The target is an AAA-ATPase-like domain-containing protein from Muribaculaceae.

Target sequence: MEKSFDRLEYLLSEELFFLRPGFSTAMLCREAGGREEDFDDYLMRNFGITLRDMVLLYAETYFRGVLDGK

Starting minibinder sequence: NKLLVEIIADFLARFLEITGKEILSEEELEELAEEILEVKTPDEIFKKLKEKTNFTPDQTKFAVKQIQQIIKYLN

Backbone model:
Amino acid sequence: MEKSFDRLEYLLSEELFFLRPGFSTAMLCREAGGREEDFDDYLMRNFGITLRDMVLLYAETYFRGVLDGK
Amino acid sequence: NKLLVEIIADFLARFLEITGKEILSEEELEELAEEILEVKTPDEIFKKLKEKTNFTPDQTKFAVKQIQQIIKYLN
């Protein structure tokens, strides 16, 4: 799980995977090499958040910066 | 750096809410964000968050990473 989570974090932070047309948490998890349920469980145990929460945090930060940083 | 302060404060507000932690006021969050921007290293950010929030150590590490990404992206 830790290797898959590192991959998931990389996809969100460096590739901005949430910008992909037709993006879904299922698509993200498939690309990171894990199950959505397992990522949710890992995040809840270690950070107290869901996978959706994590994705929204990354996306909100990006769009806020783009819209407000002109 | 007003934009950075606002974005960091908004992140902290959301993370406190999602993790079910004690809510800080808008003024408190902006002050914390300003203090975070005054320090130089991730360790200093970690210490500042530890002083001002009830995040667990793992949640604090996550928050430090997010704040560093915000600073990196907007600078």

All structures and binding effects here are model predictions, so experiments might show something different.

## Variant 1: F15→L

With F15→L in the binder's first helix, predicted binding is weaker. The phenylalanine rests against target I49, whereas the leucine variant cannot be placed reliably on the target. The smaller side chain may fill this space less well.

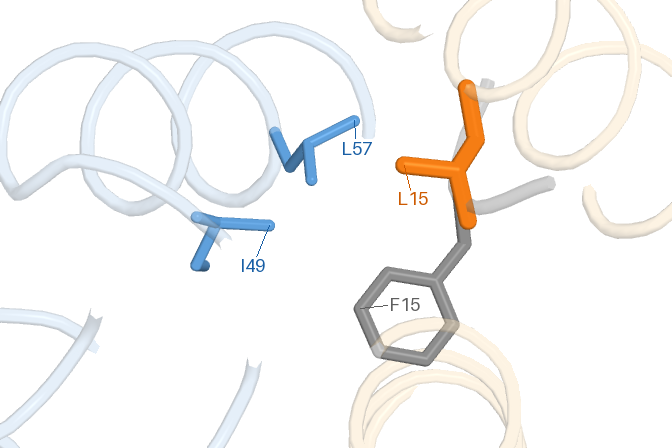
F15→L near target I49 and L57, with the old side chain in gray, the new one in orange and target residues in blue. In every panel, a dashed line is a polar contact in that particular model; the description keeps to bonds found in a majority of the models.

## Variant 2: Q66→I

Q66→I, in the fourth helix, comes out far ahead in the prediction and gives the new parent sequence. Glutamine touches target Y58 and hydrogen-bonds to it. Isoleucine gives up that bond but lies against both Y58 and T61, while binder F11 gains contact with T61 and binder F62 with Y58. This patch appears to value a snug nonpolar fit above the hydrogen bond.

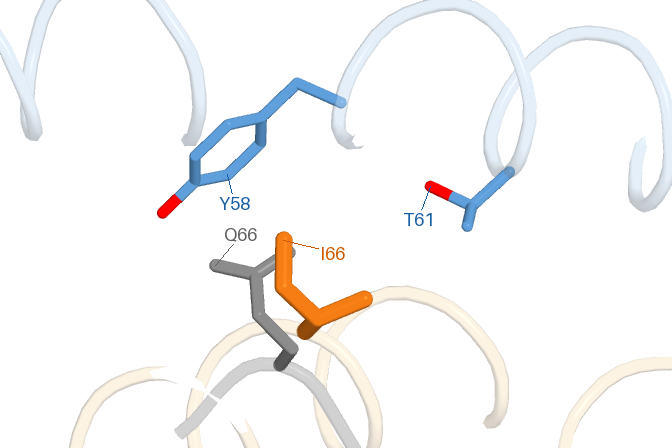
Q66→I with target Y58 and T61.

## Variant 3: I70→E

Predicted binding is much weaker with I70→E, one turn further along the helix. The isoleucine sits against target T61, and with glutamate no dependable binding arrangement emerges. A likely cause is the cost of partly burying a charge beside the nonpolar contacts.

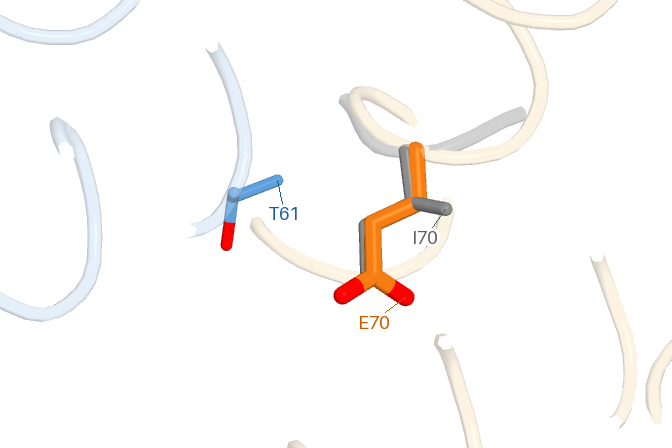
I70→E beside target T61.

## Variant 4: K65→L

K65→L, also in the fourth helix, falls far behind in the prediction. The lysine lies along target E9 and forms a salt bridge with target E14. Leucine cannot pair with either acid, which may be why its complex is too uncertain to interpret.

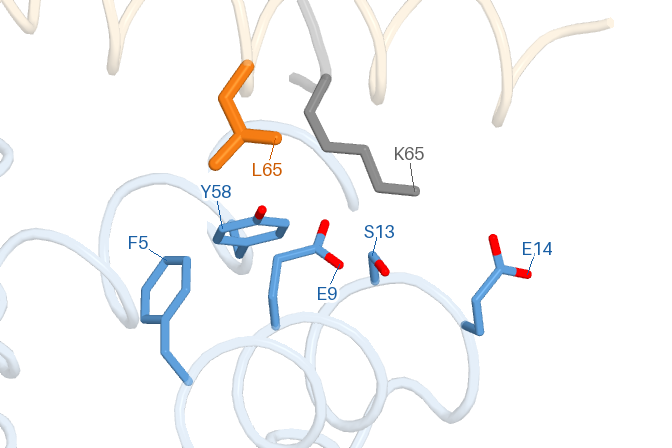
K65→L among target F5, E9, S13, E14 and Y58.

## Variant 5: I18→L

In the first helix, I18→L makes predicted binding stronger and joins the parent sequence. Isoleucine touches target I49, D53 and L57, and leucine keeps the last two. Binder F15 now meets I49, while binder F11 loses target T61. The two side chains are the same size, so the gain may come from how their branching accommodates neighbors.

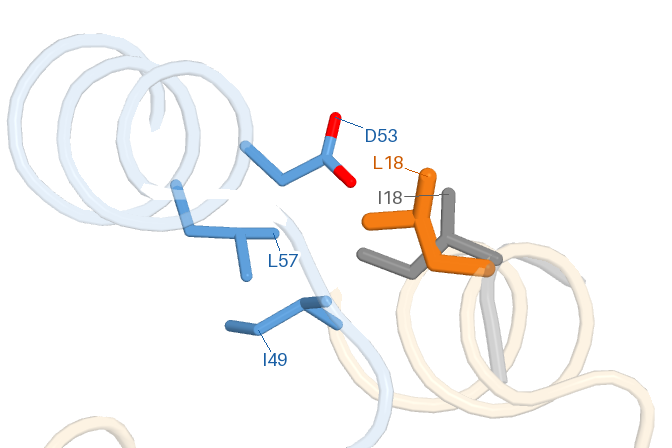
I18→L with target I49, D53 and L57.

## Variant 6: I70→T

I70→T comes out behind in the prediction. Isoleucine makes firm contact with target T61, which the smaller, more polar threonine hardly reaches. Binder Y73 also loses T61. Binder I7 and F11 pick up that residue and binder I66 reaches target L57, but these gains apparently do not compensate.

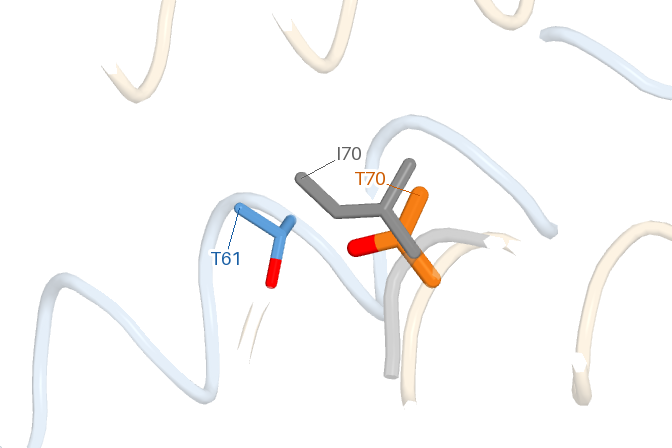
I70→T beside target T61.

## Variant 7: D10→A + T19→S + L74→T

Together, D10→A + T19→S + L74→T leave predicted binding much weaker. In the first helix, alanine still touches target R64 but cannot keep the aspartate's salt bridge, and binder E6 loses its bridge to R64 too. Position 19 only skims target F47, G48 and I49 either way, and in the terminal loop T74 loses most of leucine's contact with target G65. The two lost charge pairs are a plausible cause, though the mutations cannot be judged separately.

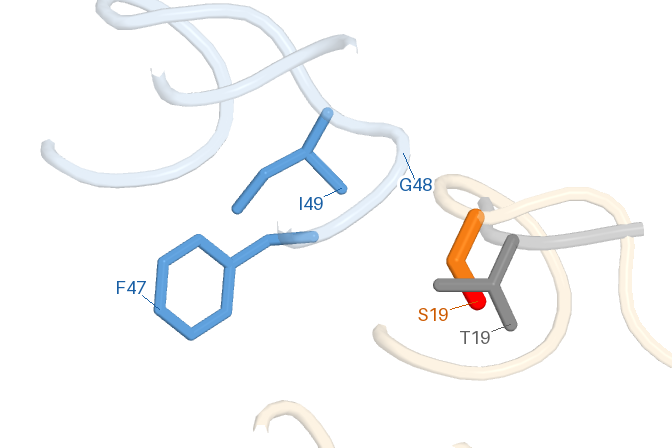
T19→S near target F47, G48 and I49.

## Variant 8: T19→Q

Predicted binding is weaker with T19→Q. Like threonine, glutamine only grazes target F47, G48 and I49. Elsewhere, binder I66 gains target T61 and binder Y73 loses target L16. These contacts offer no clear explanation.

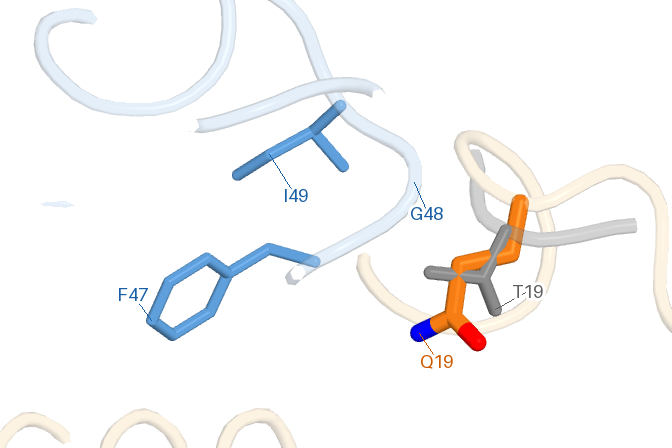
T19→Q near target F47, G48 and I49.

## Variant 9: K72→L

K72→L, late in the fourth helix, puts the design behind in the prediction. Lysine forms a salt bridge with target E14, while leucine finds no lasting partner. The hydrogen bond from binder Q69 to the backbone of target S13 also disappears. As at position 65, a positive charge seems to suit this acidic edge of the site.

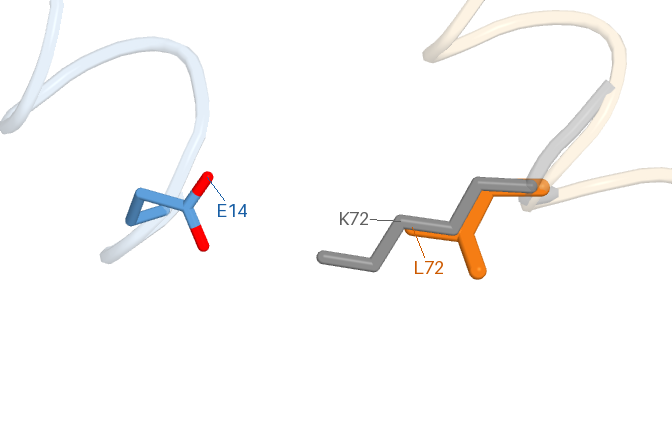
K72→L with target E14.

## Variant 10: D58→V

At the other end of that helix, D58→V gives weaker predicted binding. Aspartate rests on target F47, and valine touches both F47 and N46. However, binder F62 loses target I49, binder Y73 loses target L16, and the bridge from binder K72 to target E14 breaks. These losses may outweigh the added contacts, which include binder F11 and I66 on target T61.

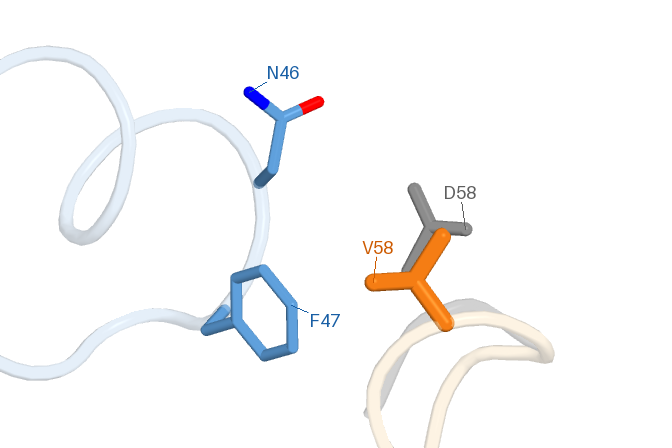
D58→V with target N46 and F47.

## Variant 11: I7→N + D10→W + D58→N

The combination I7→N + D10→W + D58→N comes out ahead in the prediction, and all three enter the parent sequence. In the first helix, I7 leans on target R64, whereas N7 hydrogen-bonds to R64 and D68. W10 replaces the aspartate's salt bridge with a broad ring against target E60 and R64, and N58 keeps the contact with target F47.

Binder E6 also loses its bridge to R64, so this arginine seems not to need a charged partner when packing and hydrogen bonds are on offer. No single mutation can be credited from this comparison.

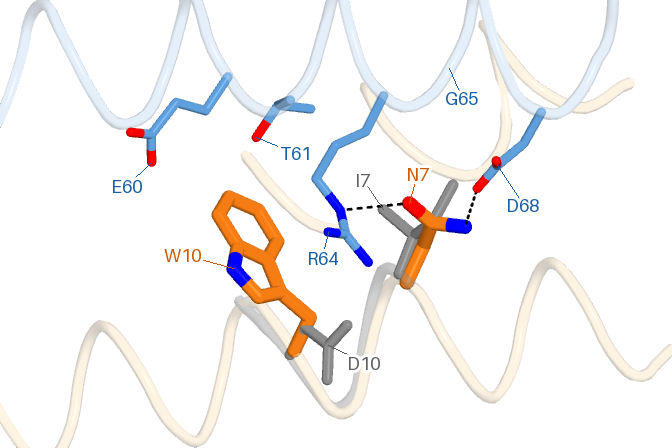
I7→N + D10→W with target E60, T61, R64, G65 and D68.

## Variant 12: W10→A

With W10→A, predicted binding is weaker. Alanine still touches target R64 but no longer covers E60, and binder N7 loses its hydrogen bond to R64. New salt bridges, including one from binder R14 to E60, apparently fall short of replacing them. This single change suggests that the large ring itself contributes.

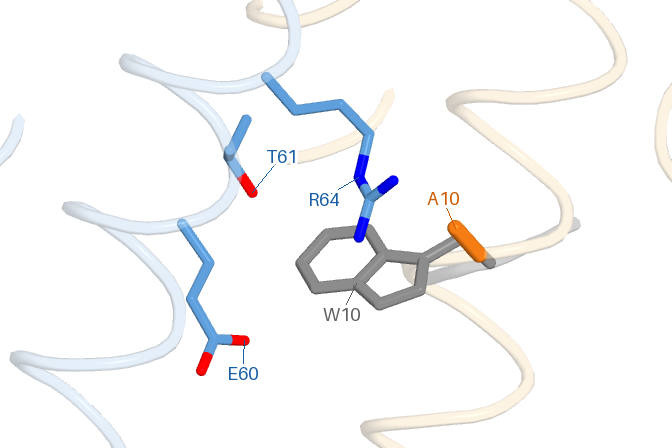
W10→A with target E60, T61 and R64.

## Variant 13: L3→I + W10→A

L3→I + W10→A ends up behind in the prediction. Near the start of the first helix, either residue at position 3 touches target D68. Alanine again gives up target E60, and binder N7 again loses its hydrogen bond to target R64. Removing the ring is the likelier cause, and L3→I does not rescue it.

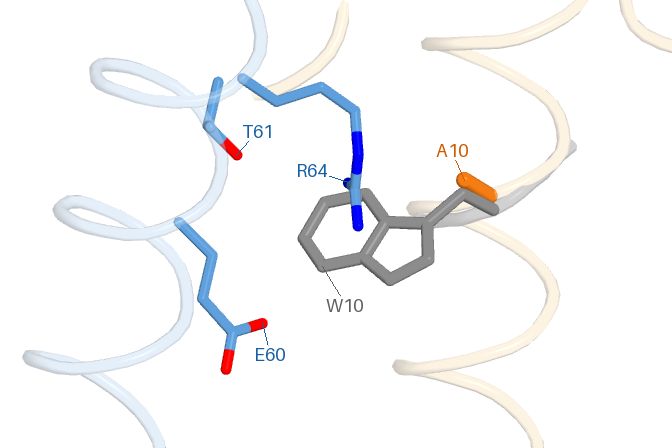
W10→A, one of the paired mutations, near target E60, T61 and R64.

## Variant 14: T19→S

On its own, T19→S leaves predicted binding about the same, and the parent sequence keeps threonine. Both small hydroxyl side chains sit at the fringe of target F47, G48 and I49. This hints that serine is not the main problem in variant 7, although the background differs.

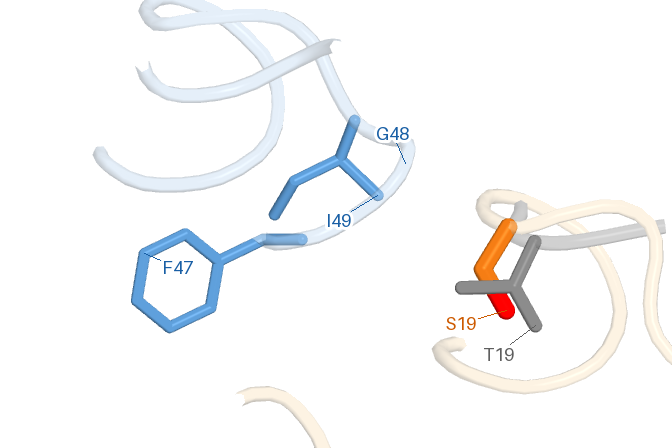
T19→S beside target F47, G48 and I49.

## Variant 15: Y73→N

Y73→N, at the end of the fourth helix, makes predicted binding weaker. Tyrosine lies against target T61 and Y62, which asparagine scarcely reaches, and neighboring binder L74 loses target D68. The reach and surface of an aromatic ring probably matter here.

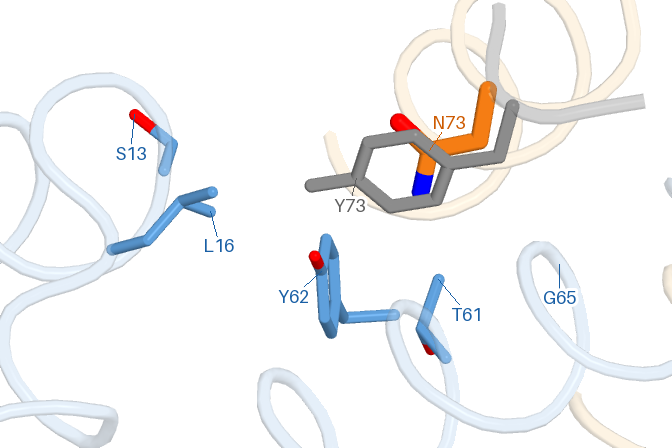
Y73→N among target S13, L16, T61, Y62 and G65.

## Variant 16: T56→W + I66→V

T56→W + I66→V comes out roughly level in the prediction and is not carried forward. In the loop before the fourth helix, threonine only brushes target N46, while tryptophan spreads over N46, F47 and G48. At position 66, valine keeps target T61 but loses Y58. A gain and a loss may cancel, or both mutations may matter little.

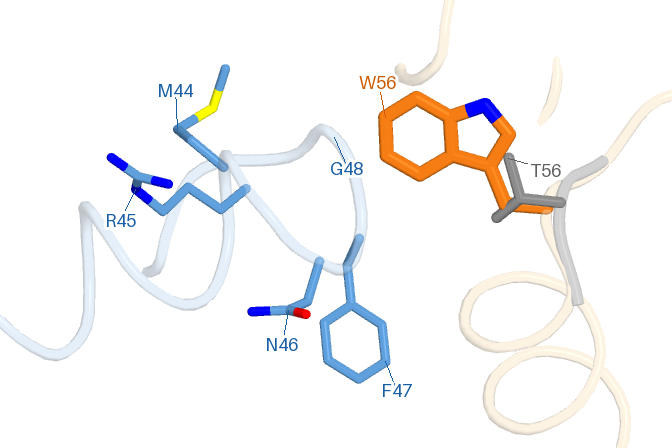
T56→W beside the target stretch from M44 to G48.

## Variant 17: I70→T + L74→T

Predicted binding is stronger with I70→T + L74→T, and both pass into the parent sequence. Position 70 has only marginal contact with target T61 before and after. L74 touches target G65 and D68, while T74 just grazes G65. Binder Q69 gains target Y58, binder Y73 trades target T61 for L16, and binder N7 loses its hydrogen bond to D68.

The contacts do not clearly explain the gain. I70→T alone is harmful in variant 6, but there the isoleucine is firmly against T61, and here it may have little left to lose. A mutation's effect can depend on the sequence around it.

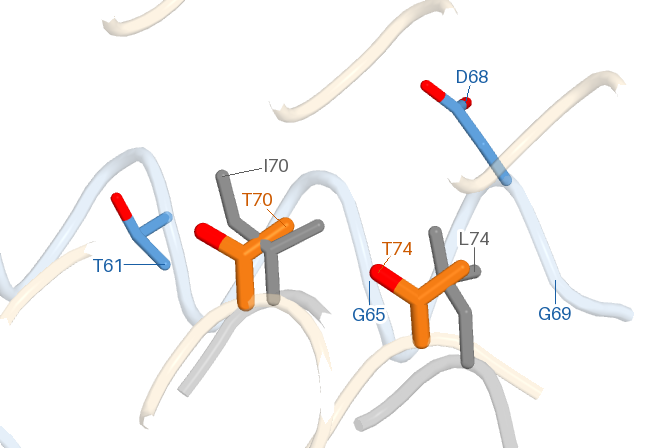
I70→T + L74→T with target T61, G65, D68 and G69.

## Variant 18: L18→I

The reversal L18→I leaves predicted binding essentially unchanged, so leucine stays. Isoleucine adds target I49 to the contacts with D53 and L57, while binder F15 loses I49 and binder R14 loses L57. Neighbors seem to share out the same surface, and leucine's earlier advantage does not show in this background.

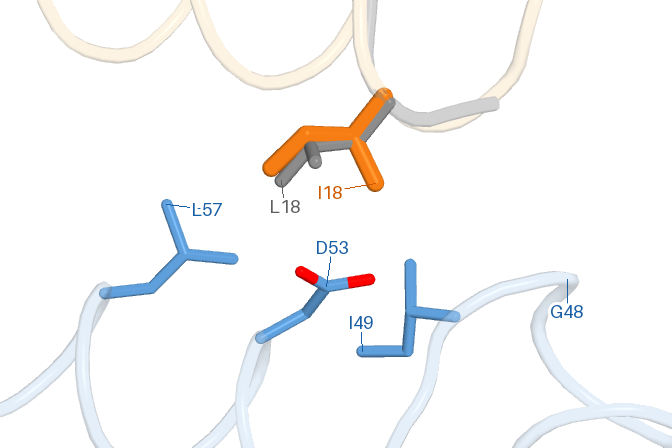
L18→I with target G48, I49, D53 and L57.

## The final design and what the predictions favor

The best design is variant 17, with much stronger predicted binding than the start. It carries I7→N + D10→W + I18→L + D58→N + Q66→I + I70→T + L74→T.

Final sequence: NKLLVENIAWFLARFLELTGKEILSEEELEELAEEILEVKTPDEIFKKLKEKTNFTPNQTKFAVKIIQQTIKYTN

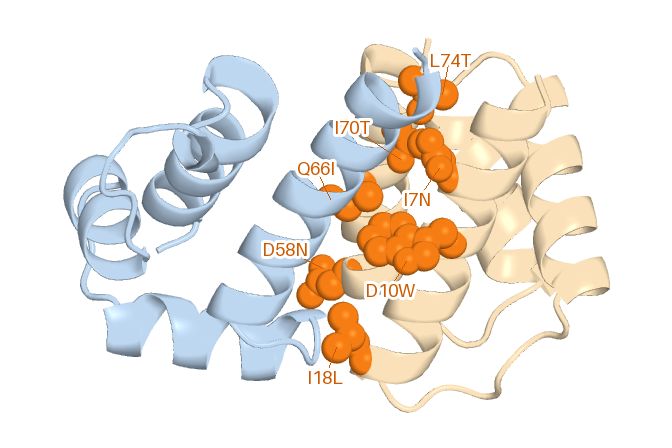
The whole final complex, with the target in pale blue, the binder in pale orange and side chains that differ from the start as orange spheres.

The predictions favor a nonpolar center supplied by the binder's first and fourth helices. Binder F11, F15, L18, F62 and I66 together cover target F47, I49, M54, L57, Y58 and T61. Isoleucine in place of glutamine at 66 is the clearest single gain, phenylalanine is preferred to leucine at 15, and 18 accepts leucine or isoleucine in the final background. F11 and F62 are never varied, so their importance is inferred from contacts alone, as is that of binder Q59 and Q69, which hydrogen-bond to the target backbone at F47 and S13.

Around that center, the favored binder has lysines at 65 and 72 facing target E9 and E14, and an aromatic ring at 73 against target L16 and Y62. It also has tryptophan at 10 across target E60 and R64, accompanied by a hydrogen-bonding asparagine at 7. Position 19 tolerates a small hydroxyl side chain, and threonines at 70 and 74 help as a pair in the late background.

The predictions argue against glutamate at 70, leucine in place of either lysine, shrinking the rings at 10, 15 or 73, glutamine at 19 and valine at 58.